Nanobody design against a Streptomyces anti-sigma factor antagonist

The target was an anti-sigma factor antagonist from Streptomyces, possibly one domain of the full protein. Its site was a largely helical surface with hydrophobic patches, charged residues alongside them and a loop nearby. The binder was a 113-residue nanobody. Numbering runs sequentially along each chain, without an antibody scheme.

Target sequence: MEEGQYYPRLDGPRRAAGGTTVLELRGDLDILAVSVLSDRLDEFTGAQGADLVIDLRAVTFIDCAGLSLLSRARHRTRQRGGRLRLTGVVAGGSVARLLRMTGLRGDFETVPEEAGSEDALAADGADRDGLPAGADDIAVA

Starting nanobody: DVQLQASGGGSVQAGGSLRLSCVASQNISSFFFMGWYRQVPGSQRERVALIIGGEIDYAGSVEGRFTISRDNAKNSIYLQMNNLKPEDSAVYYCRALLEYLYWGQGTQVTVSS

Predicted structure:
């Protein structure tokens, strides 16, 4: 019955300021995660006008099956007048890389996971990281 | 490994239509990620249309004009491209993933004004 650190889990809900609901995904987001987490995630994304943040900081791995969980959640919330945001999408991390490689990066709204600064601190200006234009050839092989 | 064969490209006048096909070497009914990308020389590949689980996702520039579909019995996905514009000219690639490393050979689409 003991679940390892890679077993997919959904922790929460946690209520955040402004009535936002935070759902923490943990472990490997793969085909097993689709099997064990989809119904629970659908409960939240099926609500009218839901304001959800999915926290990905504890995700240890993601593949295209795991991506389908995020894509489904986004479509379900949008169809019901809600809002879905991701946090814990670290530059150079596996989720960020998968979103870039699939061309879905612009389809997901992201927010910083760290409190103590507004999103404006991560906007353009001096903190913009200036990603090199040639970073698109991740997997030539 | 999955092998993919894309076909159906060609030359067409603006306003015309083309249908691209991509045949996979194995059963596609269990794939969570399939779709079409395109690339103009010197640019990054860009998303055109994807099937991700049960969801379909179009790039904004093609929505309403392009339709992606799959036929599991033929191990194929298709891209119906209507009302083509010169900016749709590109090499089109299909992709079908468990691991997102598989690319089909590209097929050239050229739309002349």
């Amino acid at each position: 019955m003991e679940e390892g650190q890679y077993y997919p889990r959904l922790d929460g809900p946690r209520r955040a300021a402004g009535g936002t609901t935070v759902l923490e995904l943990r472990g490997d987001l793969d085909i097993l995660a689709v099997s064990v987490l989809s119904d629970r995630l659908d409960e939240f994304t099926g609500a009218q006008g839901a304001d959800l943040v999915i926290d990905l900081r504890a995700v240890t791995f993601i593949d295209c099956a795991g991506l389908s969980l995020l894509s489904r959640a986004r479509h379900r919330t949008r169809q019901r007048g809600g809002r879905l945001r991701l946090t814990g999408v670290v530059a150079g991390g596996s989720v960020a890389r998968l979103l870039r490689m699939t061309g879905l990066r612009g389809d997901f709204e992201t927010v910083p996971e760290e409190a103590g600064s507004e999103d404006a601190l991560a906007a353009d200006g001096a903190d913009r990281d200036g990603l090199p234009a040639g970073a698109d050839d991740i997997a030539v092989a | 490994d999955v092998q993919l064969q894309a076909s159906g490209g060609g030359s067409v006048q603006a306003g015309g239509s083309l249908r691209l096909s991509c045949v996979a070497s194995q059963n596609i009914s269990s794939f969570f990620f399939m779709g079409w990308y395109r690339q103009v020389p010197g640019s990054q590949r860009e998303r055109v249309a994807l099937i991700i689980g049960g969801e379909i996702d179009y790039a904004g520039s093609v929505e309403g004009r392009f339709t992606i579909s799959r036929d599991n019995a033929k191990n194929s996905i298709y891209l119906q491209m209507n009302n083509l514009k010169p900016e749709d000219s590109a090499v089109y690639y299909c992709r079908a993933l468990l691991e997102y490393l598989y690319w089909g050979q590209g097929t050239q689409v050229t739309v002349s004004s």

Every binding outcome here rests on an assessment of predicted structures, and nothing was measured.

At the start, the binder's F32, F33 and L97 gathered around target C64, its I52 lay against S68 and S71, and its L50 met L104. Binder R47, E55 and D57 formed salt bridges with target D107, R72 and R74, respectively.

Were the binder to take on I52M/G53L/L101F, the predicted result would be a large improvement in binding. In CDR2, M52 reached target L67 and L104, while L53 covered I31, V34 and A65 where glycine had only brushed S68. In CDR3, F101 settled against target M101. The pose shifted, and binder D57 lost its salt bridge. Greater hydrophobic burial probably explained the gain, and all three replacements entered the running best.

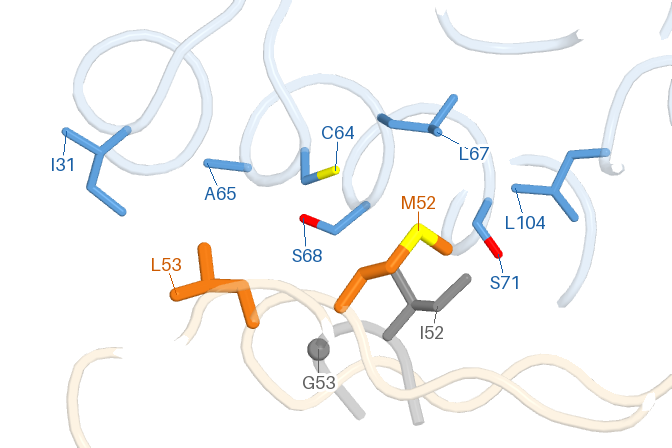
I52M and G53L near target I31, A65, L67 and L104, with old side chains gray, new ones orange and target residues blue. Here and below, any dashes link polar atoms that lie close in one sampled model; the text follows the consensus of the predictions, so the two can differ.

The L50Q/F101W variant showed greatly reduced predicted binding and could not be reliably placed on the target. Binder L50 had rested on target L104, and F101 on target M101. A polar amide may have suited the first contact poorly, or tryptophan may have crowded the second.

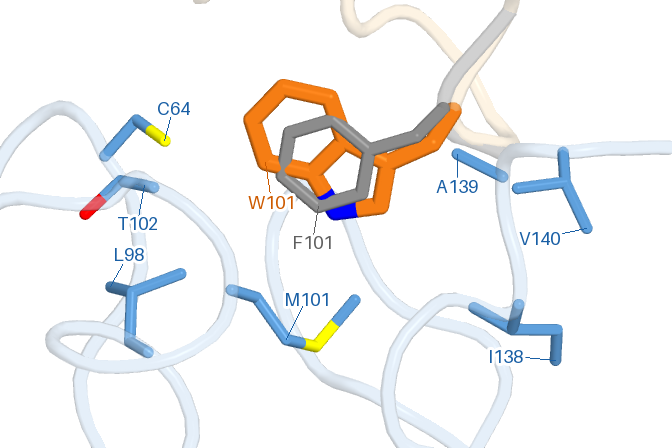
F101W, overlaid on the earlier pose, near target C64, L98, M101 and T102.

Carrying F33V/F101L, the binder was predicted to attach far less firmly, with no dependable arrangement of the complex. The step removed two aromatic rings, one in CDR1 against target C64 and T102, the other against target M101. Smaller side chains plausibly left these neighboring surfaces uncovered.

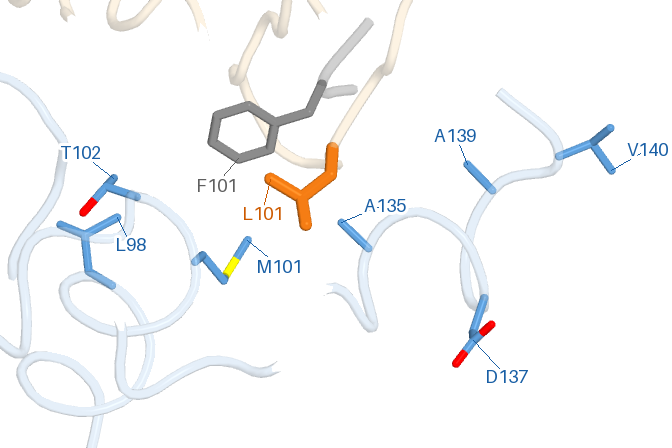
F101L near target L98, M101 and T102.

For the M52N/I56D variant, predicted affinity fell sharply relative to the running best, and its position was uncertain. Binder I56 had only grazed target H75, whereas M52 had lain across L67, S68 and L104. A short, polar asparagine between two leucines was a likely cost, although the added charge could also have mattered.

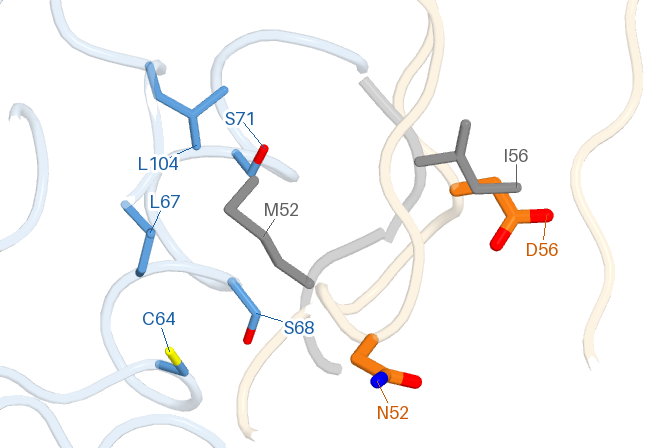
M52N and I56D near target L67, S68 and L104.

With L98K/F101L, the expected result was a large loss of binding, and no credible binding mode emerged. Binder L98 had made no lasting contact, so the clearer sacrifice was the ring against target M101. An effect of lysine on CDR3 could not be excluded.

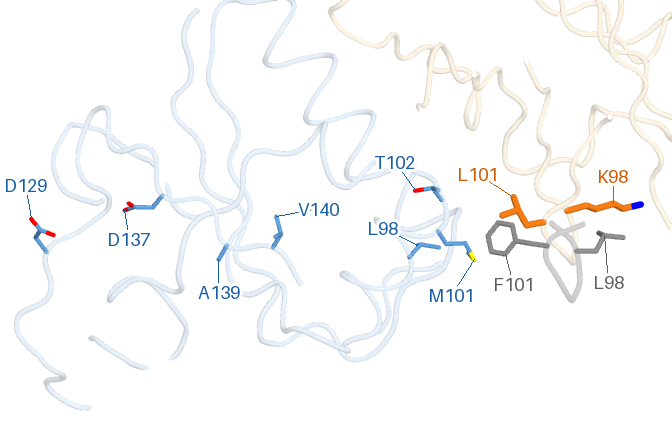
F101L and L98K near target L98, M101 and T102.

The F33K/F101I variant showed much weaker computed binding, again without a trustworthy pose. Lysine brought a charge to the position facing target C64 and T102, and isoleucine replaced the ring on target M101. Both may have spoiled close nonpolar packing.

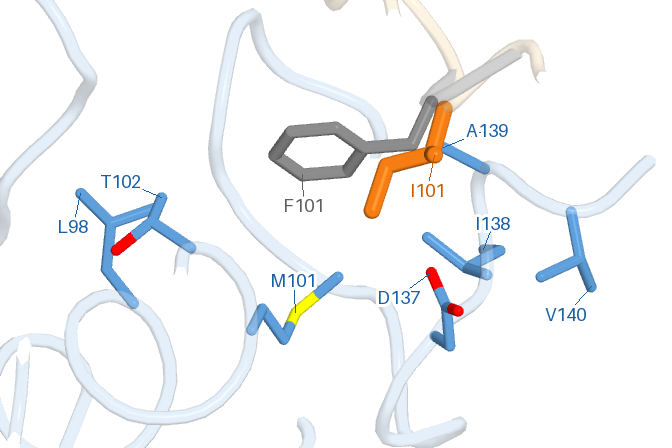
F101I, overlaid on the earlier pose, near target L98, M101 and T102.

Carrying F32N/L98W, the binder was predicted to attach more firmly. Binder position 32 only skimmed target C64 before and after, and neither residue at binder position 98 held a steady contact. Framework Q44 newly met target A139, but the contacts did little to explain the gain. Both replacements joined the running best.

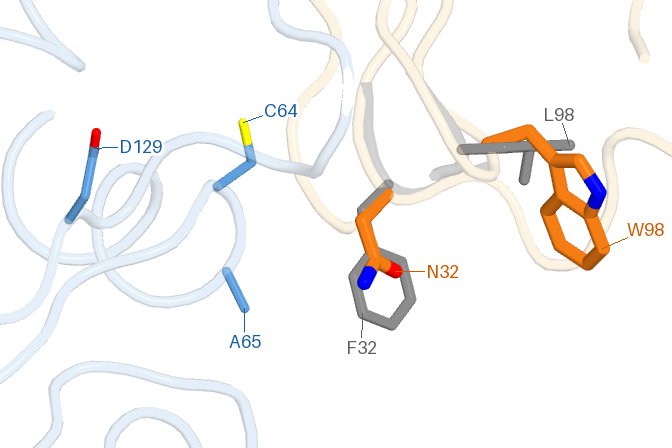
F32N and L98W with target C64, A65 and D129.

For the M52V/E55T/D57Q variant, modelled affinity dropped steeply, and the binder's placement was unresolved. The replacements shortened the side chain that reached target L67 and L104, removed the charge paired with R72, and altered the hydrogen-bond partner of S71. Any relief from removing a negative charge near target D107 was apparently outweighed.

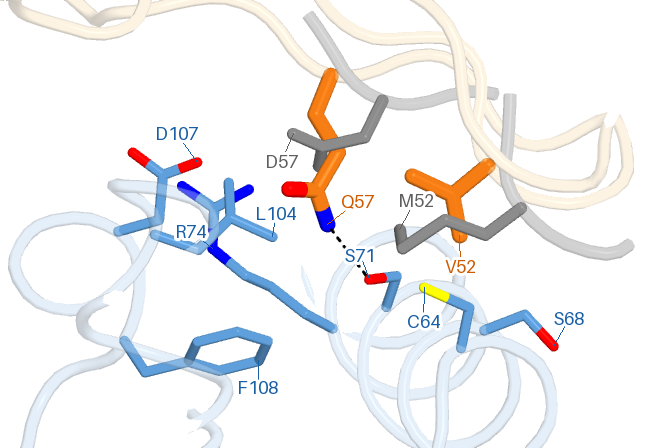
D57Q and M52V near target S68, S71, L104 and D107.

Were the binder to adopt L53E/Y58D, a large loss of binding would be expected. No reliable pose was found. Binder L53 had covered target I31, V34 and A65, a poor setting for a carboxylate. Y58 had been at the edge of target D107, where aspartate might have added repulsion.

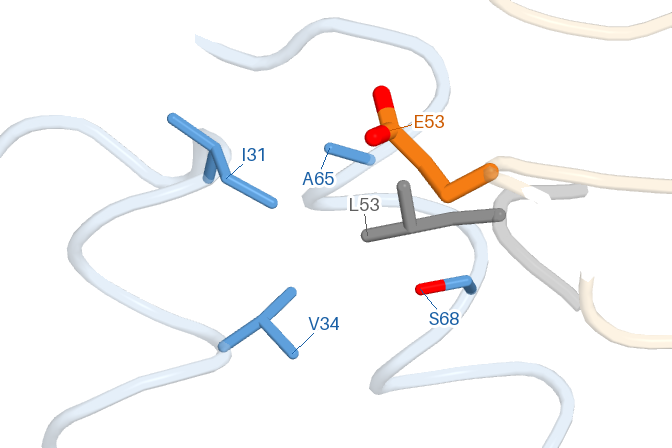
L53E, overlaid on the earlier pose, near target I31, V34 and A65.

The F33Y/L50V variant showed far weaker predicted binding and no convincing docking, despite its conservative chemistry. The added hydroxyl may have lacked room beside target C64 and T102, or valine may have fallen short of target L104.

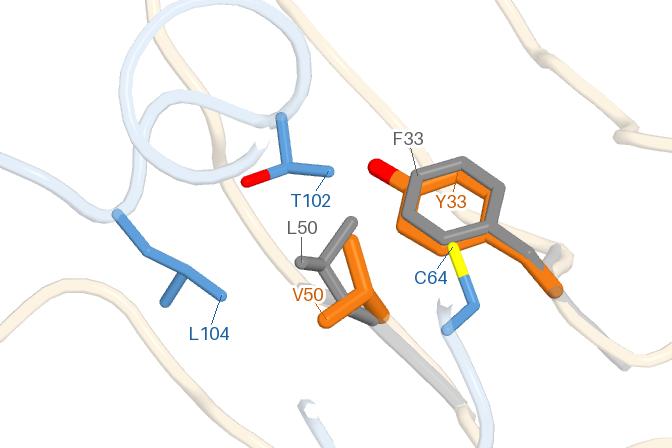
F33Y and L50V, overlaid on the earlier pose, near target C64, T102 and L104.

Carrying E55T/E99W, the binder was expected to attach less firmly. T55 touched target S68, S71 and R72 but could not keep glutamate's salt bridge, and binder position 99 remained without a stable contact. The pose shifted: binder L97 left target C64, while W98 reached target C64 and L98, and L50 reached T102. These new contacts apparently did not make up for what was lost.

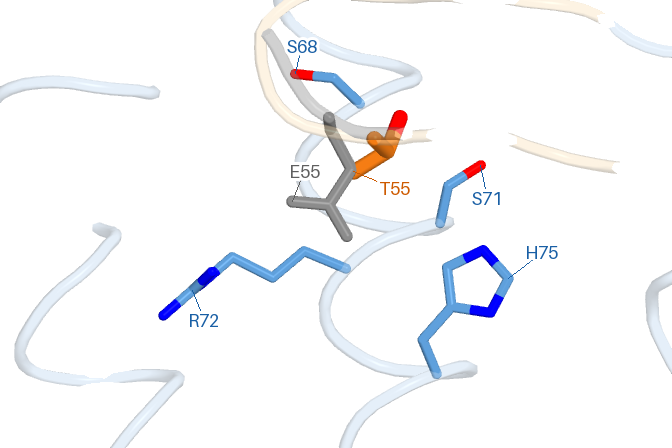
E55T near target S68, S71, R72 and H75.

For the M52I/L53W variant, predicted affinity fell. In a shifted pose, both new side chains touched target C64, but binder position 52 lost target L104 and position 53 lost V34. Both remained hydrophobic, which suggested that reach and shape mattered too.

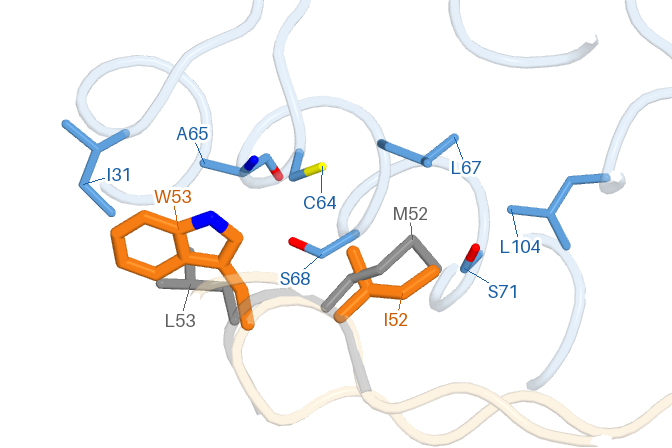
M52I and L53W near target I31, C64, L67 and L104.

With L53M/Y100W, the computed result was a loss of binding. M53 kept leucine's contacts and added target S68, while W100 brushed target I138 where tyrosine had made no steady contact. However, framework Q44 and W103 lost their hold on target A139 and I138, so disturbance along that loop may have been the cost.

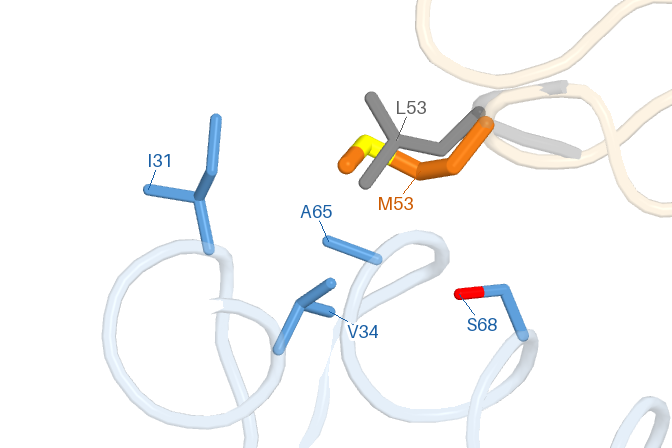
L53M near target I31, V34, A65 and S68.

The M52I/L53G/F101L variant, which restored three starting residues, showed greatly reduced predicted binding. I52 no longer reached target L104, G53 left I31, V34 and A65 uncovered, and binder position 101 lost its contact, by then with target C64. Binder R95 and L97 also lost contacts, although W98 moved onto target M101 and T102. This supported the first step's replacements as a group without separating them.

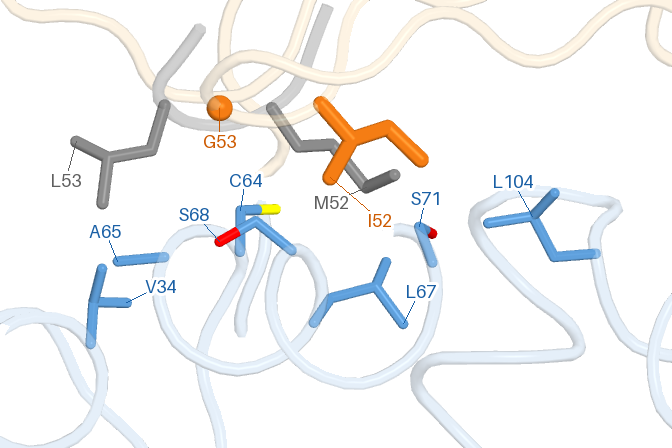
M52I and L53G near target V34, A65, L67 and L104.

Carrying D57N/L97W, the binder was predicted to attach more firmly. Binder D57 had hydrogen-bonded to target S71 while sitting near the like-charged D107, whereas neutral N57 hydrogen-bonded to D107 itself. W97 gave up leucine's contact with target C64 and only grazed P132. Exchanging repulsion for a hydrogen bond was the likelier benefit, though neither replacement was tested alone. Both were kept in the running best.

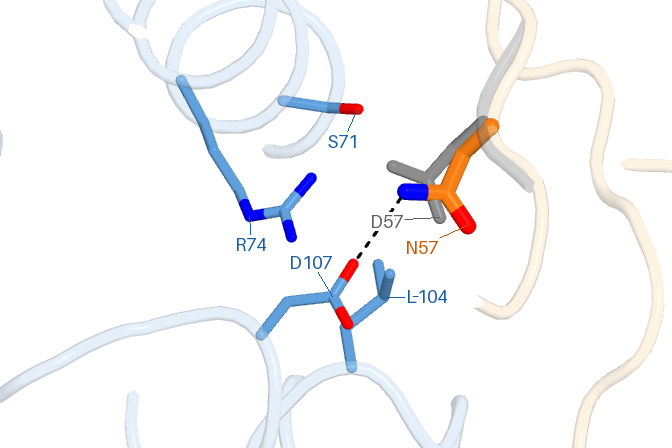
D57N near target S71, R74, L104 and D107.

For the E55Q/F101L variant, modelled affinity fell. Q55 kept contact with target S71 and R72 and added S68, while binder L53 slipped off V34. Binder F101 had by now nestled among target C64, L98, M101 and T102, and leucine held none of them, which was probably the main loss.

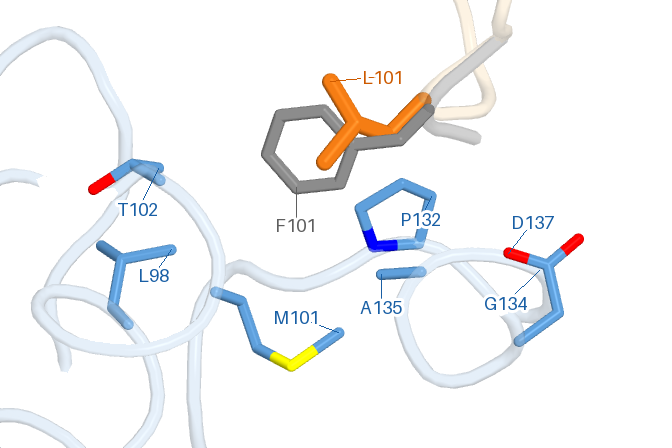
F101L near target L98, M101 and T102.

The best design overall carried F32N/I52M/G53L/D57N/L97W/L98W/L101F. It had a confidently modelled interface and was predicted to bind far better than the start.

Final nanobody: DVQLQASGGGSVQAGGSLRLSCVASQNISSFNFMGWYRQVPGSQRERVALIMLGEINYAGSVEGRFTISRDNAKNSIYLQMNNLKPEDSAVYYCRAWWEYFYWGQGTQVTVSS

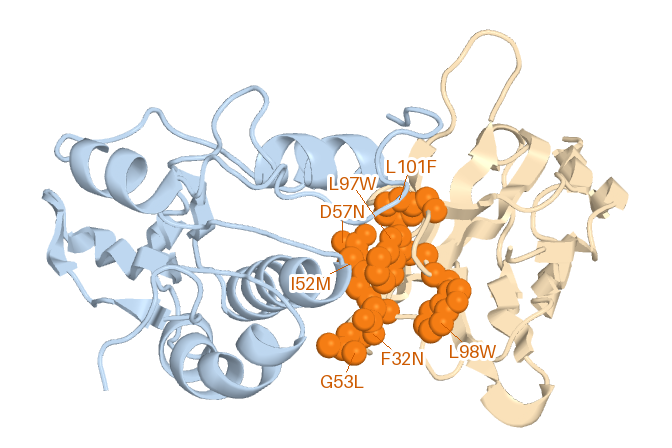
The final complex, with the target pale blue, the binder pale orange and side chains that differ from the start as orange spheres.

The predictions favored hydrophobic side chains of particular shapes: binder M52 reaching target L67 and L104, L53 over I31, V34 and A65, L50 against L104, and phenylalanines at binder positions 33 and 101 around target C64 and T102, the latter also covering L98 and M101. Nearby, they favored a small neutral hydrogen-bond donor at binder position 57 facing target D107, and glutamate at 55 beside R72, although that salt bridge was absent from the final model. Binder Y37, R47 and R95, never varied, bonded to the backbone of target T102, G103 and M101, respectively, and R47 and R95 paired with D107 and D137. Framework R45 and W103 held the target loop around I138.

The predictions disfavored polar or charged residues at the hydrophobic positions, smaller side chains there, and even slightly bulkier aromatics in place of the two phenylalanines. Because every step combined replacements, these preferences remained inferences about individual positions.